Side-chain replacements in an antibody Fv modelled against a Campylobacter DUF2018 protein

The target is a DUF2018 family protein from Campylobacter: MDLLDEMLNHSPKEKFLQMLKHANSGAVERVMENFIKEHIALNELLESKGVDEEEIELYKMEKDYLLEERMNDYFIELTAKILGHGE

The starting Fv, with heavy (HC) and light (LC) chains each numbered sequentially, is: VH: EVQLQQSGAELVKPGASVKLSCTASGFTITNYKIHWVKQRPEQGLEWIGRINPRLGVTRYDPKFQGKATITADTSSNSAYLQVSSLTSEDTAVYYCARQIFFFFPMDYWGQGTSVTVSS VL: DIQMTQTTSSLSASLGDRVTISCRASQDIGKYLNWYQQKPDGTVKLLIYYASNLGSGVPSRFSGSGSGTDYSLTISNLEQEDVATYFCQQSLSLPNTFGGGTKLEIK

Computed backbone of the complex, before any changes:
Amino acid sequence: MDLLDEMLNHSPKEKFLQMLKHANSGAVERVMENFIKEHIALNELLESKGVDEEEIELYKMEKDYLLEERMNDYFIELTAKILGHGE
Amino acid sequence: EVQLQQSGAELVKPGASVKLSCTASGFTITNYKIHWVKQRPEQGLEWIGRINPRLGVTRYDPKFQGKATITADTSSNSAYLQVSSLTSEDTAVYYCARQIFFFFPMDYWGQGTSVTVSS
Amino acid sequence: DIQMTQTTSSLSASLGDRVTISCRASQDIGKYLNWYQQKPDGTVKLLIYYASNLGSGVPSRFSGSGSGTDYSLTISNLEQEDVATYFCQQSLSLPNTFGGGTKLEIK
Repeated sequence: MDLLDEMLNHSPKEKFLQMLKHANSGAVERVMENFIKEHIALNELLESKGVDEEEIELYKMEKDYLLEERMNDYFIELTAKILGHGE
Repeated sequence: EVQLQQSGAELVKPGASVKLSCTASGFTITNYKIHWVKQRPEQGLEWIGRINPRLGVTRYDPKFQGKATITADTSSNSAYLQVSSLTSEDTAVYYCARQIFFFFPMDYWGQGTSVTVSS
Repeated sequence: DIQMTQTTSSLSASLGDRVTISCRASQDIGKYLNWYQQKPDGTVKLLIYYASNLGSGVPSRFSGSGSGTDYSLTISNLEQEDVATYFCQQSLSLPNTFGGGTKLEIK
């Protein structure tokens, strides 16, 4: 972590939100569309295998602390994808 | 305009089966889930089950497993409920309803089909 | 299965009154709570979804509130057309379950 990051003391979520203010709109669109398509595909495959969206919502309620532990990883990944595909 | 048009009233004998229809207009059923709900006279609402017409996947309340069969025909934009081995306990009004994606409410309901089981 | 309880099966009120209908879930349902209106002719309409959001075309005199296990529907400035039975329903878990209903009459 460089001195600027330490001075700002921003979380991965905060860095992601700041990046979005100036990000290339085409890159944001492509990354978000892929993320949304992946979400749709996962839900349809799960439903076909006997796991309904309601069960997913219940998991989110019961295991929130586990999901919170992983949030930063996803913010880092999304930030990298948007900046790395900003052609 | 969103509508769910259900088939007409049925008078049927014990031991028979009945197949009720629910035809959608103003939307395509493959973009939604369709539920079936039972209401006996002077009683509350009872969830039977639902179908995802896009995938052909059904789910039932365990008490209706083997009693009710839910199907869909995407070419006619319709869902169906078959109730078998009819008894007096199956005398009810049967509703179909559309489920929207977020938070899963049933946002539009059919008018209901009355089924009377009598000898 | 999640049980939904509406302890008041019927109530009577006057035009212009404010009425509140209660609904309790047997476990935390995370605001996955919907309210439906069934008119005397059998017509069913979504009033409230996700505890507090108004359904399409629903007058603002209807409101919903609650969290966890305790939820309520409030009708302000009661009108004759509000004569109906009101059902709560949880949508967090299958089977989706309904409360027993609360029948509202105008005296």

Every structure and every effect on binding here is a computed judgement of a predicted interface, not a measurement.

Step 1 combines HC p.Lys33Ser/p.Val57Lys/p.Arg59Ile with LC p.Tyr32Leu. HC Lys33 forms salt bridges with target Glu47 and Glu53, and HC Arg59 with Asp52; HC Val57 rests on Glu47, and LC Tyr32 hydrogen-bonds to Glu57. The variant ranks lower than the parent sequence, the best design so far, and is dropped. It has no reliable pose, plausibly because neutral side chains cannot replace the salt bridges.

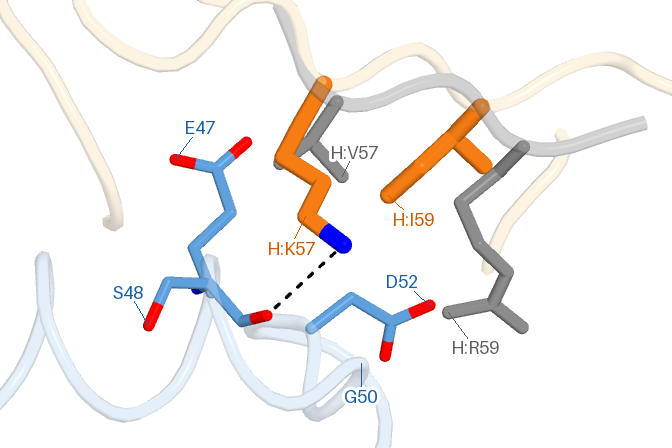
HC p.Val57Lys/p.Arg59Ile near target Glu47, Ser48 and Asp52, with old side chains gray, new ones orange and target residues blue. Each close-up shows one of several predicted models, with close polar atoms joined by dashes; the text follows the consensus of the predictions, so the two can differ.

Step 2 makes HC p.Phe104Gln and LC p.Tyr32Phe. HC Phe104 lies against target Glu53, Glu54 and Glu57, the last also the partner of LC Tyr32. The modelled interaction gets stronger, and both replacements are kept. LC Phe32 still packs on Glu57, HC Gln104 makes no lasting contact, and HC Gln99 gains a hydrogen bond to Glu53. Removing a hydrophobic ring from among carboxylates may help, though neither replacement is tested alone.

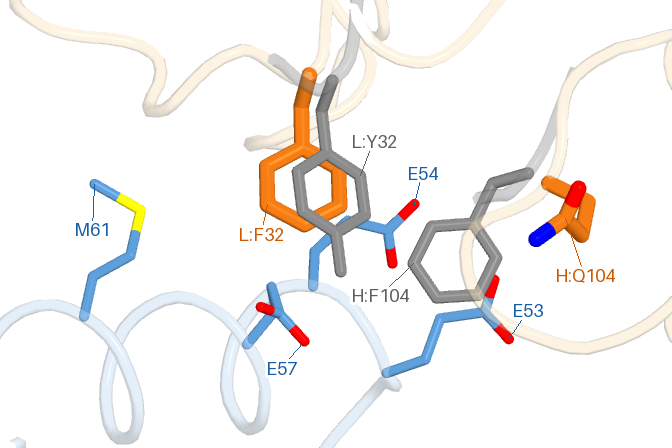
HC p.Phe104Gln and LC p.Tyr32Phe with target Glu53, Glu54, Glu57 and Met61.

Step 3 introduces HC p.Arg50His/p.Phe103Lys. In CDR-H2, Arg50 pairs with target Asp52 and Glu54, while HC Phe103 has no stable partner. This variant is expected to be a much weaker binder, and its placement is uncertain. Histidine, shorter and mostly uncharged, probably cannot span the acids as arginine does.

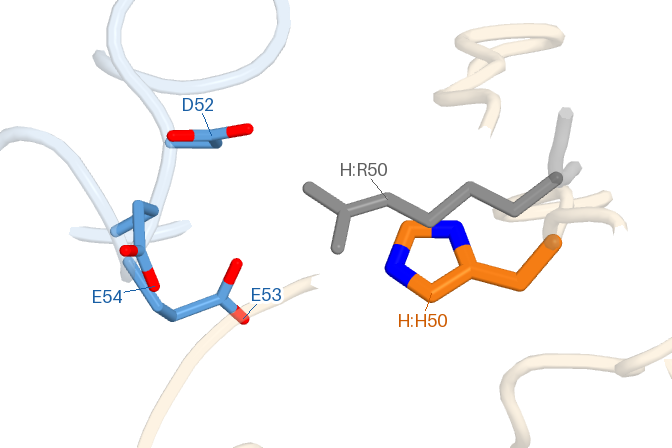
HC p.Arg50His beside target Asp52, Glu53 and Glu54.

Step 4 joins HC p.Arg59Glu to LC p.Phe32Arg/p.Leu92Tyr/p.Leu94Ala. HC Arg59 holds target Asp52 and the Glu47 backbone; LC Phe32 touches Glu57, LC Leu92 touches Leu58 and Met61, and LC Leu94 touches Glu54. The design ranks far lower, with no dependable pose. Charge reversal facing Asp52 is a likely contributor, alongside disturbed light-chain packing.

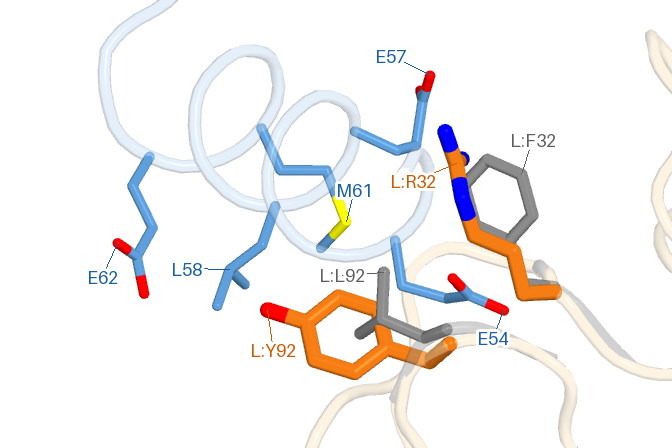
LC p.Phe32Arg/p.Leu92Tyr, overlaid on the parent pose, near target Glu57, Leu58 and Met61.

Step 5 uses HC p.Arg50His/p.Leu55Ser, replacing the arginine that bridges target Asp52 and Glu54 and a leucine lying on Glu44 and Glu47. The pair is expected to reduce affinity sharply, and no clear complex emerges. The histidine shared with step 3 casts suspicion on losing HC Arg50, although serine also offers less packing surface.

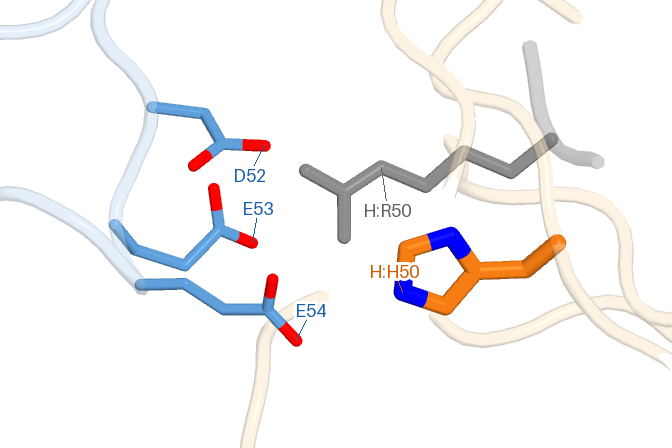
HC p.Arg50His with target Asp52, Glu53 and Glu54.

Step 6 alters CDR-H3 with HC p.Phe102His/p.Phe103Arg. HC Phe102 leans on target His39, and its neighbour has no consistent contact. The modelled interaction gets much weaker and the pose becomes unreliable. Positive charge evidently does not help everywhere on this acidic target; the phenylalanines may support the loop's shape.

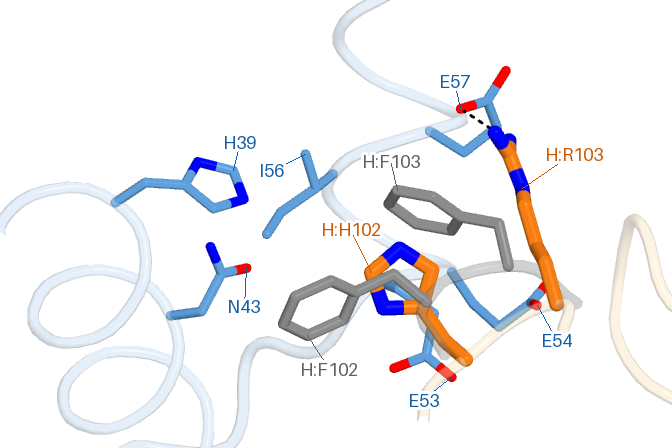
HC p.Phe102His/p.Phe103Arg near target His39, Asn43, Glu53 and Glu57.

Step 7 pairs HC p.Gln99His with LC p.Asn96Trp. HC Gln99 hydrogen-bonds to target Glu53, whereas LC Asn96 only grazes Glu54. The result ranks higher and becomes the parent sequence. HC His99 gives up its bond, but LC Trp96 makes one to Glu54, and HC Phe102 gains packing on Glu54 and Glu57. The larger indole plausibly brings a donor within reach of the carboxylate.

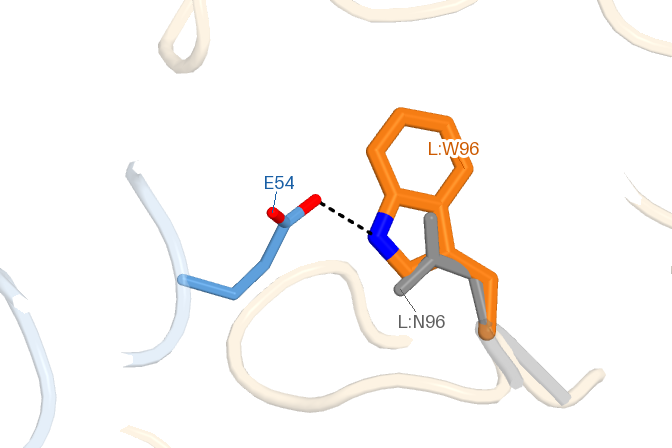
LC p.Asn96Trp beside target Glu54.

Step 8 brings together HC p.Asn52Tyr/p.Val57Lys/p.Phe102Lys and LC p.Asp28Met. HC Asn52 hydrogen-bonds to target Glu47, which HC Val57 also touches; HC Phe102 covers Glu53, Glu54 and Glu57, and LC Asp28 brushes Met61. A weaker binder is expected. HC Lys57 bonds to the Ser48 backbone, and HC Lys102 pairs with Glu57 but sits near target Lys60. HC Tyr52 merely packs on Glu47, HC Arg59 loses its backbone bond, and LC Met28 finds no partner. The lost bonds to Glu47 and the repulsion may outweigh the gains.

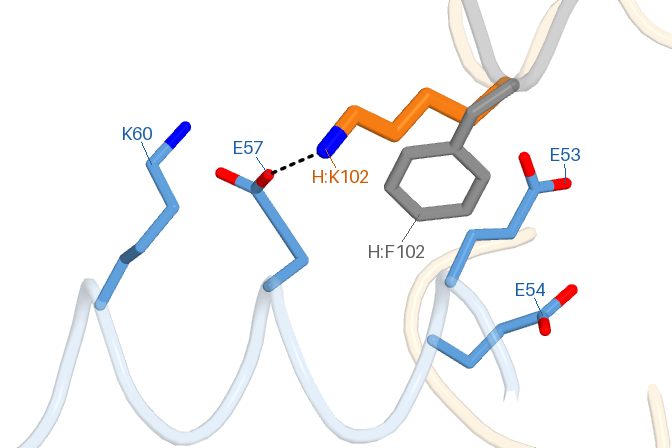
HC p.Phe102Lys among target Glu53, Glu54, Glu57 and Lys60.

Step 9 tries HC p.Ile100Met and LC p.Asp28Thr. The isoleucine has no regular target contact, and the aspartate only skims target Met61. The ranking is essentially unchanged, so the parent sequence stays. Neither new residue engages the target, and LC Leu92 slips off Glu57 at no evident cost. Both replaced positions appear peripheral.

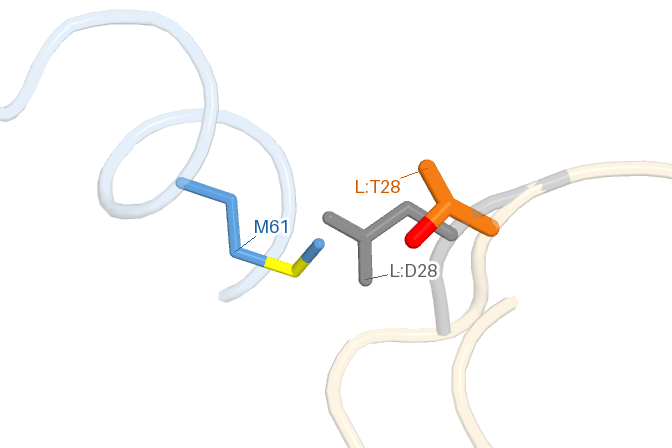
LC p.Asp28Thr near target Met61.

Step 10 applies HC p.Arg50Asn/p.Leu55Val/p.Phe102Asp and LC p.Asp28Lys. These replace, in order, the salt bridges to target Asp52 and Glu54, packing on Glu44 and Glu47, packing on Glu53, Glu54 and Glu57, and a faint touch on Met61. The variant ranks far lower and cannot be placed with confidence. Removing a cation while adding an anion near glutamates is probably doubly unfavourable.

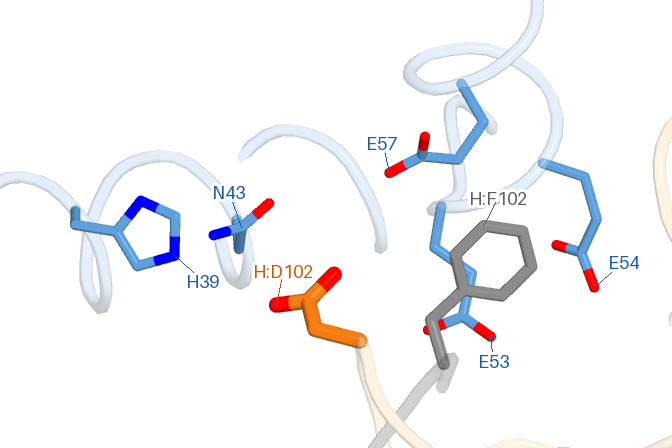
HC p.Phe102Asp near target Glu53, Glu54 and Glu57.

Step 11 consists of HC p.Arg59Tyr and LC p.Leu92Asn. The arginine engages target Asp52 and the Glu47 backbone, and the leucine rests on Glu57 and Met61. These replacements are expected to reduce affinity greatly, leaving no settled pose. Tyrosine cannot form the salt bridge, and asparagine is presumably a poor partner for methionine.

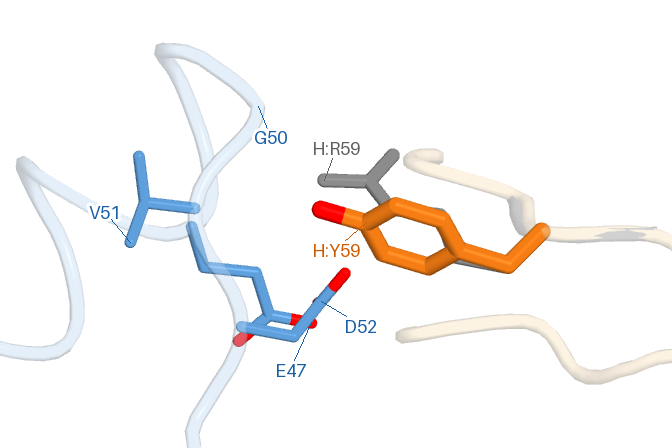
HC p.Arg59Tyr, overlaid on the parent pose, with target Glu47, Gly50, Val51 and Asp52.

Step 12 makes LC p.Ile29Met/p.Leu94His. LC Ile29 is at the fringe of target Met61, and LC Leu94 packs on Glu54. The modelled interaction gets weaker. LC Met29 remains marginal, while LC His94 hydrogen-bonds to Glu54 and reaches Asp52. HC Arg59 gains a salt bridge to Glu55 but loses its Asp52 packing and Glu47 backbone bond, suggesting that the histidine unsettles a more valuable neighbour.

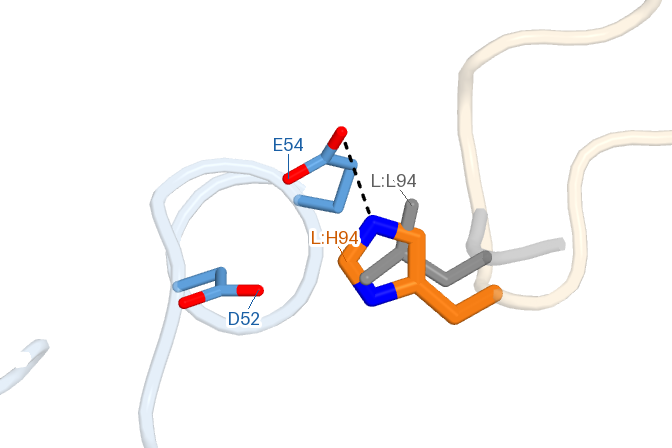
LC p.Leu94His beside target Asp52 and Glu54.

Step 13 combines HC p.Arg54Lys/p.Leu55Arg with LC p.Ser91His/p.Leu92Trp. HC Arg54 pairs with target Glu44, and HC Leu55 lies on Glu44 and Glu47; LC Ser91 scarcely reaches Glu54, and LC Leu92 contacts Glu57 and Met61. The design is expected to be a far weaker binder. Without a trustworthy pose the cause is unclear, but larger side chains may crowd the sites the leucines fill.

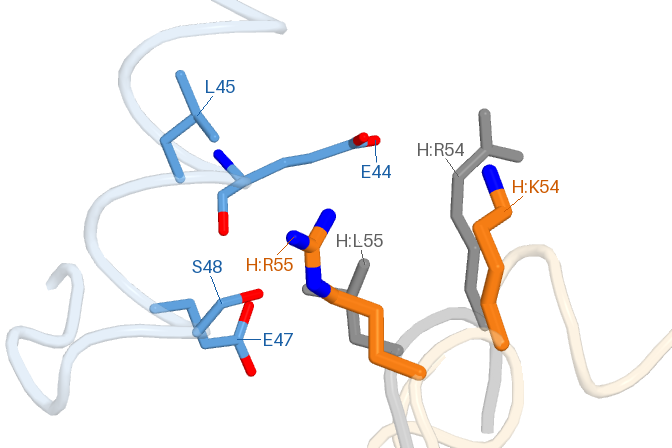
HC p.Arg54Lys/p.Leu55Arg, overlaid on the parent pose, near target Glu44, Leu45, Glu47 and Ser48.

Step 14 takes HC p.Leu55Ser/p.Phe102Tyr with LC p.Ser91Gly/p.Leu92Phe. It changes the same leucines, which lie on target Glu44 and Glu47 and on Glu57 and Met61, plus the ring over Glu53, Glu54 and Glu57 and the serine near Glu54. It ranks far lower, with no well-defined pose. Formal charges are unaltered, so shape and packing probably matter too.

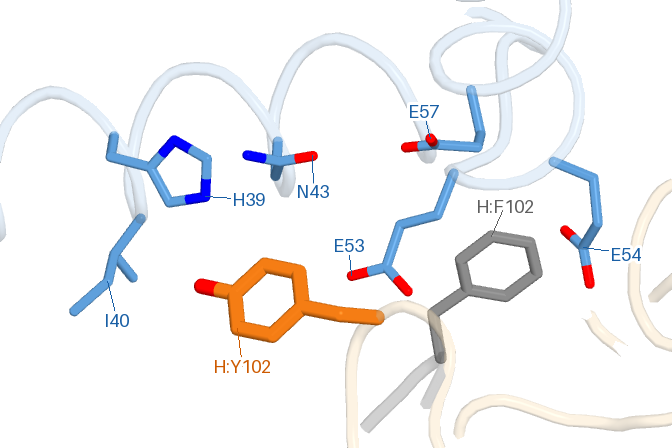
HC p.Phe102Tyr, overlaid on the parent pose, near target His39, Glu53, Glu54 and Glu57.

Step 15 introduces HC p.His99Gln/p.Phe103Tyr/p.Pro105Ala and LC p.Ser93Tyr. None of the three HC residues contacts the target steadily, and LC Ser93 just grazes target Glu54. The set is expected to enhance affinity and is carried forward. HC Gln99 recovers its bond to Glu53, which also gains a salt bridge from HC Arg50 and packing from HC Gln104, and LC Tyr93 settles on Leu58. HC Tyr103 and Ala105 stay unengaged, and HC Phe102 leaves the glutamates. Better pairing of Glu53 and added hydrophobic contact may share the credit.

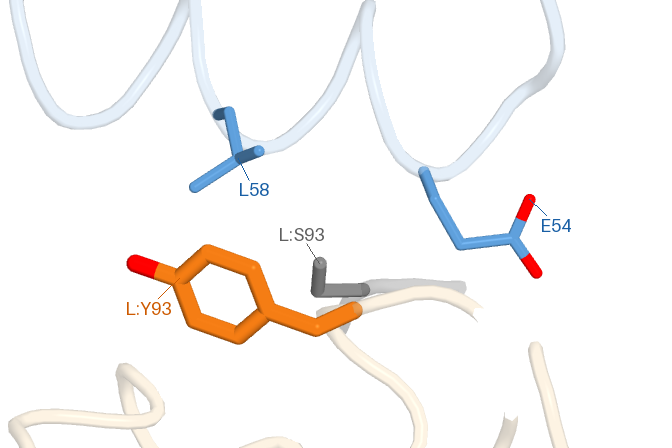
LC p.Ser93Tyr with target Glu54 and Leu58.

Step 16 tests HC p.Arg59Lys and LC p.Leu94Glu. The arginine holds target Asp52 and the Glu47 backbone, and the leucine lies on Glu54. The modelled interaction gets much weaker, and no convincing pose remains. Lysine keeps the charge but lacks arginine's forked hydrogen bonding, while the new glutamate would probably repel Glu54.

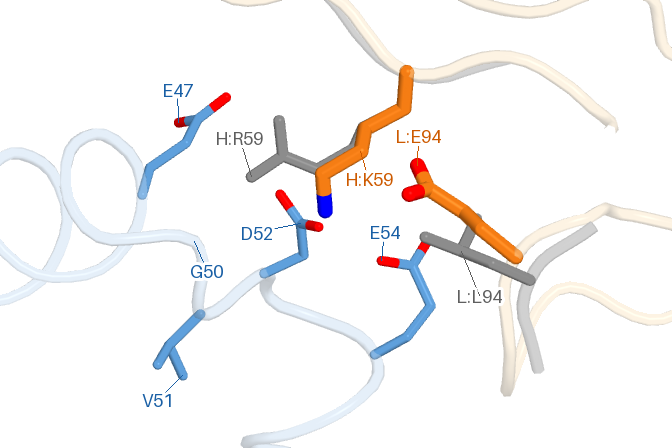
HC p.Arg59Lys and LC p.Leu94Glu, overlaid on the parent pose, near target Glu47, Asp52 and Glu54.

The best design is that of step 15, carrying HC p.Phe103Tyr/p.Phe104Gln/p.Pro105Ala and LC p.Tyr32Phe/p.Ser93Tyr/p.Asn96Trp. It ranks far higher than the start, although its predicted interface is only moderately certain.

Its sequence is: VH: EVQLQQSGAELVKPGASVKLSCTASGFTITNYKIHWVKQRPEQGLEWIGRINPRLGVTRYDPKFQGKATITADTSSNSAYLQVSSLTSEDTAVYYCARQIFFYQAMDYWGQGTSVTVSS VL: DIQMTQTTSSLSASLGDRVTISCRASQDIGKFLNWYQQKPDGTVKLLIYYASNLGSGVPSRFSGSGSGTDYSLTISNLEQEDVATYFCQQSLYLPWTFGGGTKLEIK

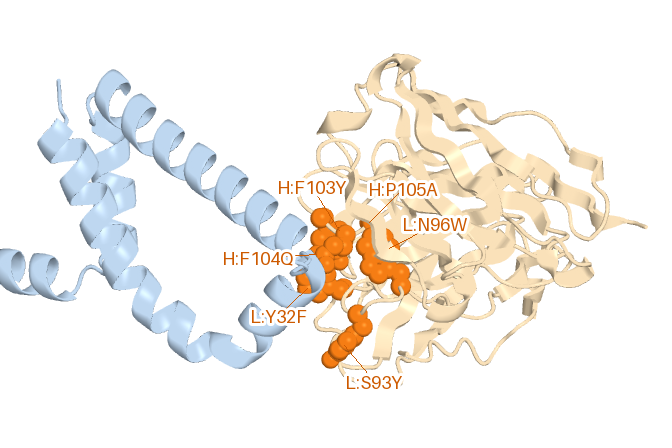
The final complex, with the target pale blue, the binder pale orange and side chains that differ from the start as orange spheres.

For this acidic stretch of helix and loop, the predictions favor precisely placed cations: HC Lys33 facing target Glu47 and Glu53, HC Arg50 facing Asp52, Glu53 and Glu54, HC Arg54 facing Glu44, and HC Arg59 facing Asp52. Neutral donors complete the network, with HC Asn52 at target Glu47, HC Gln99 at Glu53 and LC Trp96 at Glu54, while polar HC Gln104 lies against Glu53. Packing calls for aliphatic HC Leu55 and Val57 on the target's Glu44 and Glu47 region, LC Leu94 on Glu54, LC Leu92 against Leu58 and Met61, and aromatic LC Phe32 and Tyr93 on Glu57 and Leu58.

The predictions disfavor replacing the arginines, putting acids beside the target's carboxylates, resizing the contacting leucines, and adding charge at HC positions 102 and 103. Because every step changes several residues, these preferences are inferences from combinations.